The target was a metalloendopeptidase from Hydra vulgaris, possibly a single domain of it, with this sequence: NKRELPSLWKNAAGQPRVPYVLNMSKGQDYSNVIIQSINMLNAHMKNYSCVKNPPVWVQKTNETDYVTFMTVPNDGCWSYVGKIGGSQQLNIGDGCEYTGIVLHEMLHAMGFIHEQSRCDRNTAVTIVYENIQTGIKK

The starting design was a 63-residue minibinder: GRLTGLQAERRFKAYAAQGMSDDEIEDAIMRDAAEAEPGDNPNLLTMLELRIILQAFIREKNQ

Predicted starting complex, target first:
Amino acid sequence: NKRELPSLWKNAAGQPRVPYVLNMSKGQDYSNVIIQSINMLNAHMKNYSCVKNPPVWVQKTNETDYVTFMTVPNDGCWSYVGKIGGSQQLNIGDGCEYTGIVLHEMLHAMGFIHEQSRCDRNTAVTIVYENIQTGIKK
Amino acid sequence: GRLTGLQAERRFKAYAAQGMSDDEIEDAIMRDAAEAEPGDNPNLLTMLELRIILQAFIREKNQ
Repeated sequence: NKRELPSLWKNAAGQPRVPYVLNMSKGQDYSNVIIQSINMLNAHMKNYSCVKNPPVWVQKTNETDYVTFMTVPNDGCWSYVGKIGGSQQLNIGDGCEYTGIVLHEMLHAMGFIHEQSRCDRNTAVTIVYENIQTGIKK
Repeated sequence: GRLTGLQAERRFKAYAAQGMSDDEIEDAIMRDAAEAEPGDNPNLLTMLELRIILQAFIREKNQ
């Protein structure tokens, strides 16, 4: 039986969605590795067949809360932890353009600091947001 | 977790190039992270983050 995972990011219909845009105007165009990372994480999430309505990243349309991927050079790799409301930046500066780093920053934005539900043993683990200090850049 | 995302990615590629199975790769990297020197670098993955990232890498490799 499928289970619903909690999510900090929900659209107007209550679906767990993280809206995003890409803004490469401030530095190098790392859109290829960013899109690859988005596709990797979404594919992983969608293949949790025992999870009802898994959280996924979607291109922004008219949502007010969303992530802007930036590539500001010499500003490092970082994301706010969790949803801060409004546009929030996620930066992939020079030296950060690797899927492992981009995925890490995406997990920060989703608020992942505890166990995630796993399907392989018919076991669910609730993502726990207790003690998350939102708004901190990491 | 005591590996960065870049370290995890590099180790994943190295172990895959050696022909290790998916389970062997995941186990090896989780062990590497558990045995690594502790630190407070904000780029270090938690063990949960590492597992999620490894499973995403495995899924992409098998596409």

The site centred on two helical stretches of the target, one bearing M40, A43, H44 and N47, the other T99, G100, L103, H104 and L107. The binder's third helix lay across both, presenting E49, I52, I53, F57 and R59. From its first helix, L6 rested against target Y98 and I101, while E9 formed hydrogen bonds with target T99 and G100.

All structures and binding outcomes described here were computed, and none was measured. Each mutant was made from, and compared with, the best design up to that point, called the working design.

## Mutant 1: position 59

Changing R to Y at position 59 lowered predicted affinity. In the third helix, the arginine had packed against target A43 and N47 and hydrogen-bonded to N47. Tyrosine kept these interactions and also reached target Y48. Elsewhere, binder E26 gained a salt bridge to target R121, and binder E60 met target Q36. These added contacts did not explain the decline, and the mutation was dropped.

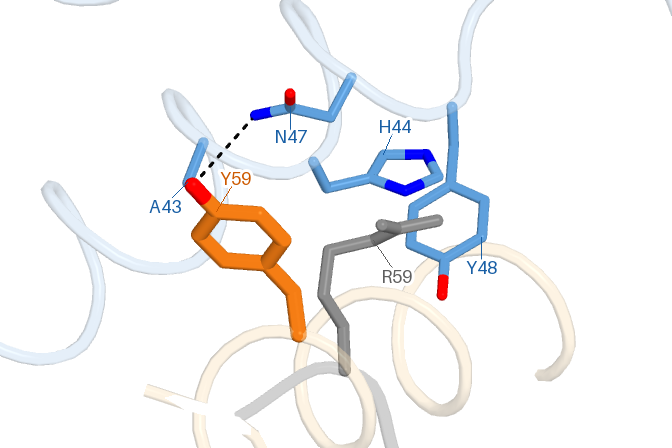
R to Y at position 59, with the old side chain in gray, the new one in orange, and target A43, H44, N47 and Y48 in blue. The close-ups each come from a single predicted structure, whose polar contacts are dashed; a bond that most other predictions lack is treated as absent in the text.

## Mutant 2: position 59

With R to S at position 59, predicted binding was essentially unchanged. The small serine gave up the contacts with target A43 and N47 and touched target Y48 instead, suggesting that the arginine's hydrogen bond was dispensable. The starting sequence remained the working design.

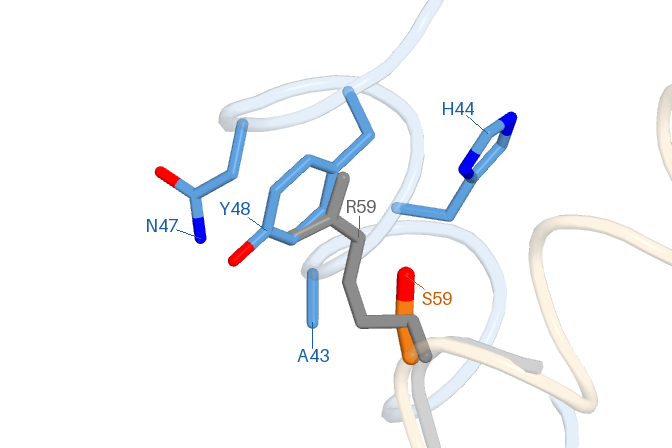
R to S at position 59, beside target A43, H44, N47 and Y48.

## Mutant 3: positions 9 and 57

Combining E to N at position 9 with F to M at position 57 greatly reduced predicted binding. The glutamate had hydrogen-bonded to target T99 and G100, and the phenylalanine had covered target M40, G100 and L103. The mutant could not be placed reliably on the target. Shortening a hydrogen-bonding side chain or removing an aromatic ring could each have been responsible, and neither mutation was kept.

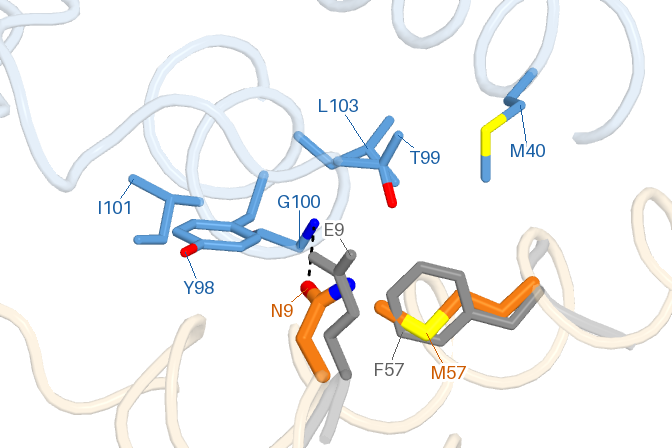
E to N at position 9 and F to M at position 57, with target M40, Y98, T99, G100, I101 and L103.

## Mutant 4: position 44

Predicted affinity stayed about the same after L to A at position 44. This binder loop residue only grazed target H104 in either form, so the leucine side chain probably contributed little. Binder Q55 gained a hydrogen bond to target H44 without evident benefit, and the alanine was not adopted.

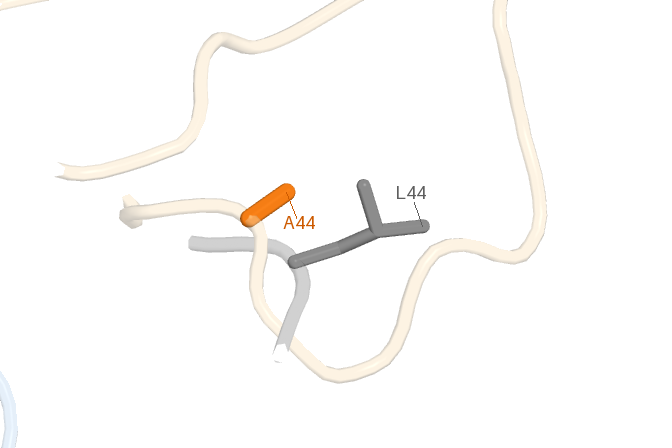
L to A at position 44, with no target residue near enough to be drawn.

## Mutant 5: position 48

The mutation L to R at position 48 left predicted binding much as it was. Early in the third helix, the leucine had leaned on target E115, whereas arginine merely brushed target S117 and C119. A close approach between like charges, binder R51 and target R118, also disappeared. Lost packing and relieved repulsion may have balanced out. The working design stayed the same.

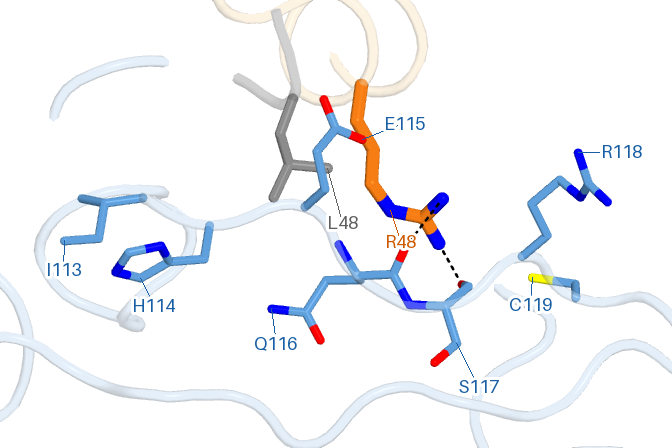
L to R at position 48, alongside the target stretch from I113 to C119.

## Mutant 6: position 44

Predicted binding was improved by L to G at position 44. Like leucine and alanine, glycine made only glancing contact with target H104, so the contacts offered no explanation. Since alanine had made no difference, the gain may have come from backbone angles that glycine adopts more easily, letting the loop settle. This mutant became the working design.

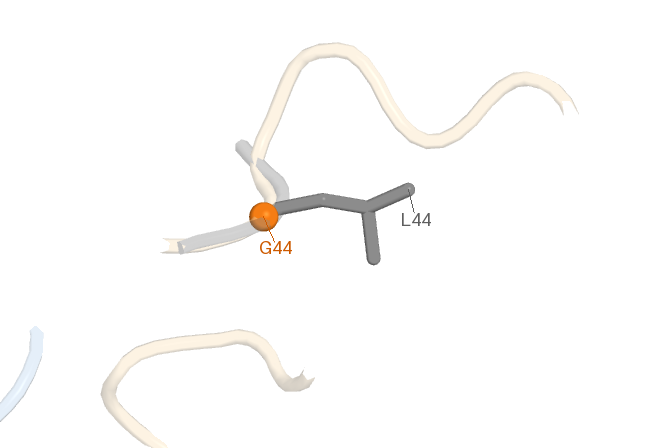
L to G at position 44, where no target residue lay close enough to show.

## Mutant 7: position 56

Changing A to I at position 56 gave a much higher predicted affinity. From the third helix, alanine had reached only target H44. Isoleucine retained that contact and extended to target M40, L41 and L103, spanning both helical stretches. Its larger, branched side chain probably filled a hydrophobic hollow that alanine had left open. Binder R51 also no longer sat near the like charge of target R118. The mutation was carried forward with G44.

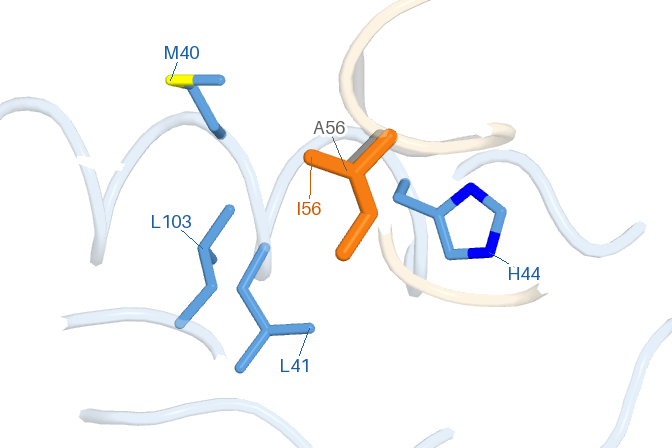
A to I at position 56, among target M40, L41, H44 and L103.

## Mutant 8: position 57

Predicted affinity was far lower with F to L at position 57. In the working design the ring lay on target M40 and G100, but leucine found no lasting contact, and the binder shifted. Binder L6 left target Y98, binder E9 lost its hydrogen bonds to target T99, and binder R51 again approached target R118. New backbone hydrogen bonds from binder G5 and N43 to target H104 did not compensate. Glycine leaves a helix surface exposed, and a flat ring may have covered target G100 better than leucine could. Phenylalanine was retained.

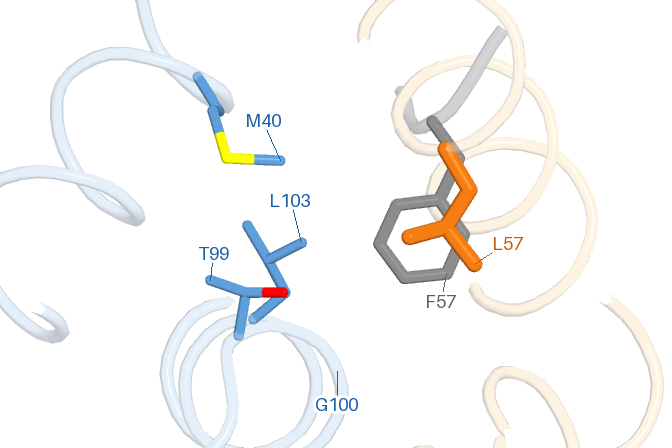
F to L at position 57, facing target M40, T99, G100 and L103.

## Mutant 9: positions 45 and 60

Together, L to K at position 45 and E to Y at position 60 sharply reduced predicted binding. The loop leucine had rested on target H104, and the third-helix glutamate on target M40. No dependable bound arrangement emerged for the mutant. Either the new charge or the added bulk might have interfered, but their effects could not be separated, and both were discarded.

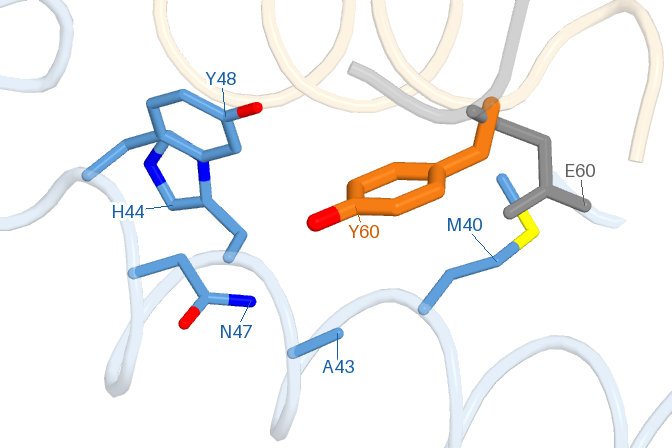
E to Y at position 60, with target M40, A43, H44, N47 and Y48.

## Mutant 10: position 47

After M to P at position 47, predicted binding was about the same. Neither residue held a contact with the target, and proline is often tolerated near the start of a helix, as here. Binder G5 and N43 gained backbone hydrogen bonds to target H104, while binder E49 and I53 lost their contacts with it. Binder E9 traded its bond to the target T99 backbone for packing on target G100. The proline was not kept.

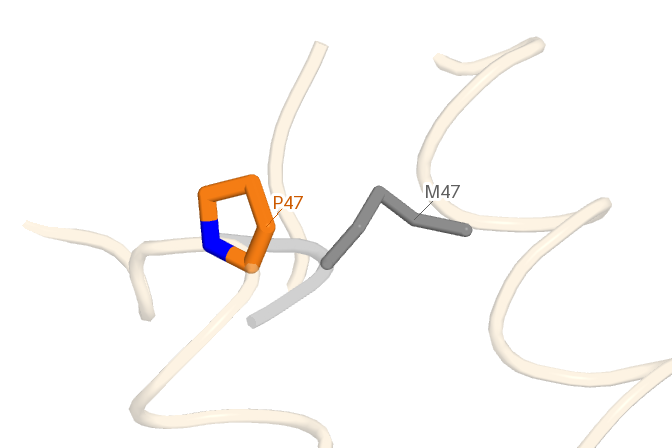
M to P at position 47, with no target residue within drawing distance.

## Mutant 11: position 52

Changing I to M at position 52 had little effect on predicted affinity. The third-helix isoleucine had touched target L107, and the longer, flexible methionine added target H44 and M45. The position seemed to accept either hydrophobic shape, and the working design kept isoleucine.

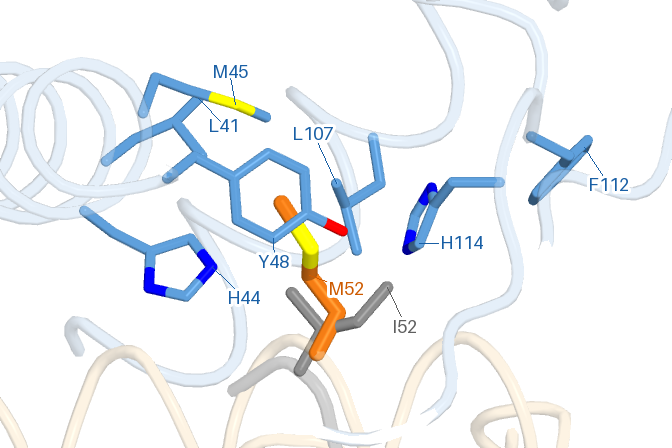
I to M at position 52, surrounded by target L41, H44, M45, Y48, L107, F112 and H114.

## Mutant 12: position 5

Predicted binding was strongly reduced by G to S at position 5. Glycine in the first helix had scarcely met target G100 and I101, whereas serine pressed against both. Meanwhile, binder L6 lost target I101 and binder E9 lost its hydrogen bonds to target T99. Even this small side chain apparently wedged the helix away, and glycine stayed.

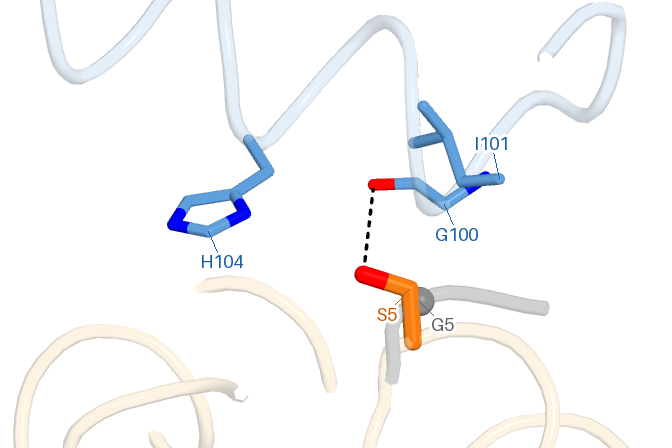
G to S at position 5, next to target G100, I101 and H104.

## Mutant 13: position 55

The mutation Q to T at position 55 made predicted affinity much lower. Threonine preserved the glutamine's packing on target H44 and added target T123, so the contacts did not account for the loss. One possibility was that threonine, which favors helices less than glutamine does, disturbed the third helix. It was set aside.

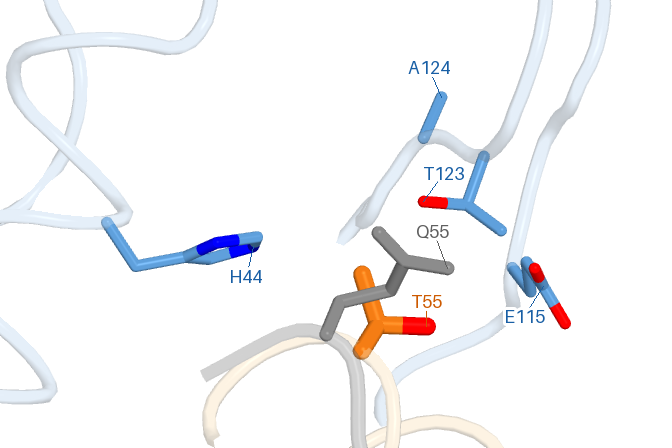
Q to T at position 55, with target H44, E115, T123 and A124.

## Mutant 14: position 49

With E to M at position 49, predicted binding was greatly reduced. Glutamate had hydrogen-bonded to target H104 and lain against target L107. Methionine packed on target L107 and H108 without that bond, and binder R59 lost its packing on target N47. The proline mutant had lost the same bond harmlessly, so what mattered may have been having a carboxylate near the target histidines. Glutamate was retained.

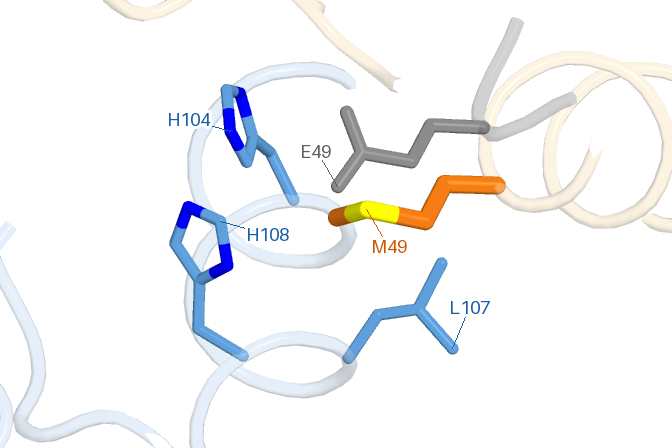
E to M at position 49, opposite target H104, L107 and H108.

## Mutant 15: positions 48 and 59

Pairing L to R at position 48 with R to F at position 59 raised predicted affinity. The leucine by now only skimmed target I113, while arginine packed on target I113 and V128 and formed a salt bridge with target E115. Phenylalanine gave up a hydrogen bond to the target A43 backbone but maintained packing on target A43, H44 and N47.

The salt bridge was a plausible contributor, yet R48 alone had been neutral in the starting design, and F59 was never tested alone. Neither could take sole credit. Both entered the working design.

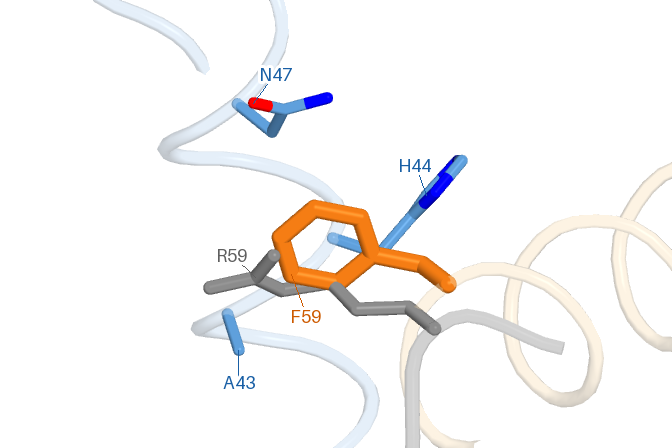
R to F at position 59, against target A43, H44 and N47.

## Mutant 16: position 45

A much lower predicted affinity followed L to F at position 45. Both side chains lay against target H104, but with phenylalanine in the loop, binder I53 lost its own contact with that histidine. The rigid ring may have crowded this part of the interface, and the mutation was rejected.

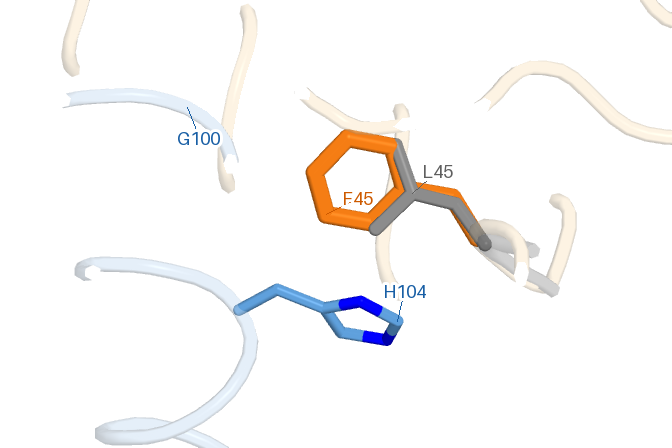
L to F at position 45, near target G100 and H104.

## The final design

The best design was mutant 15, which carried G44, R48, I56 and F59. Its predicted affinity was far higher than that of the start, and its interface was modelled with confidence.

Its sequence was: GRLTGLQAERRFKAYAAQGMSDDEIEDAIMRDAAEAEPGDNPNGLTMRELRIILQIFIFEKNQ

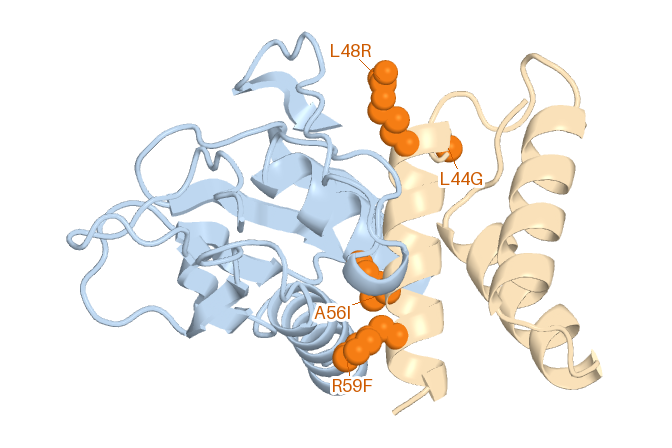
The whole final complex, with the target in pale blue, the binder in pale orange, and side chains that differ from the start as orange spheres.

The predictions favored a hydrophobic face on the binder's third helix, with I52, I53, I56 and F57 covering target M40, L41, H44, L103 and L107. Isoleucine at 56 gave the largest gain, and position 57 appeared to need its aromatic ring, whereas 52 also accepted methionine.

Around that face, they favored binder E49 beside target H104 and H108, glutamine at 55, and glycine at 5, which seemed to let binder L6 and E9 reach the target stretch from Y98 to I101. In the loop, glycine at 44 and leucine at 45 were preferred. At the edges, binder R48 near target E115 and binder F59 near target A43 were favored as a pair.

The changes predicted to be most worth avoiding were added bulk at 5 or 45, leucine at 57, threonine at 55, and a nonpolar replacement at 49. Extra contacts alone did not ensure better predicted binding.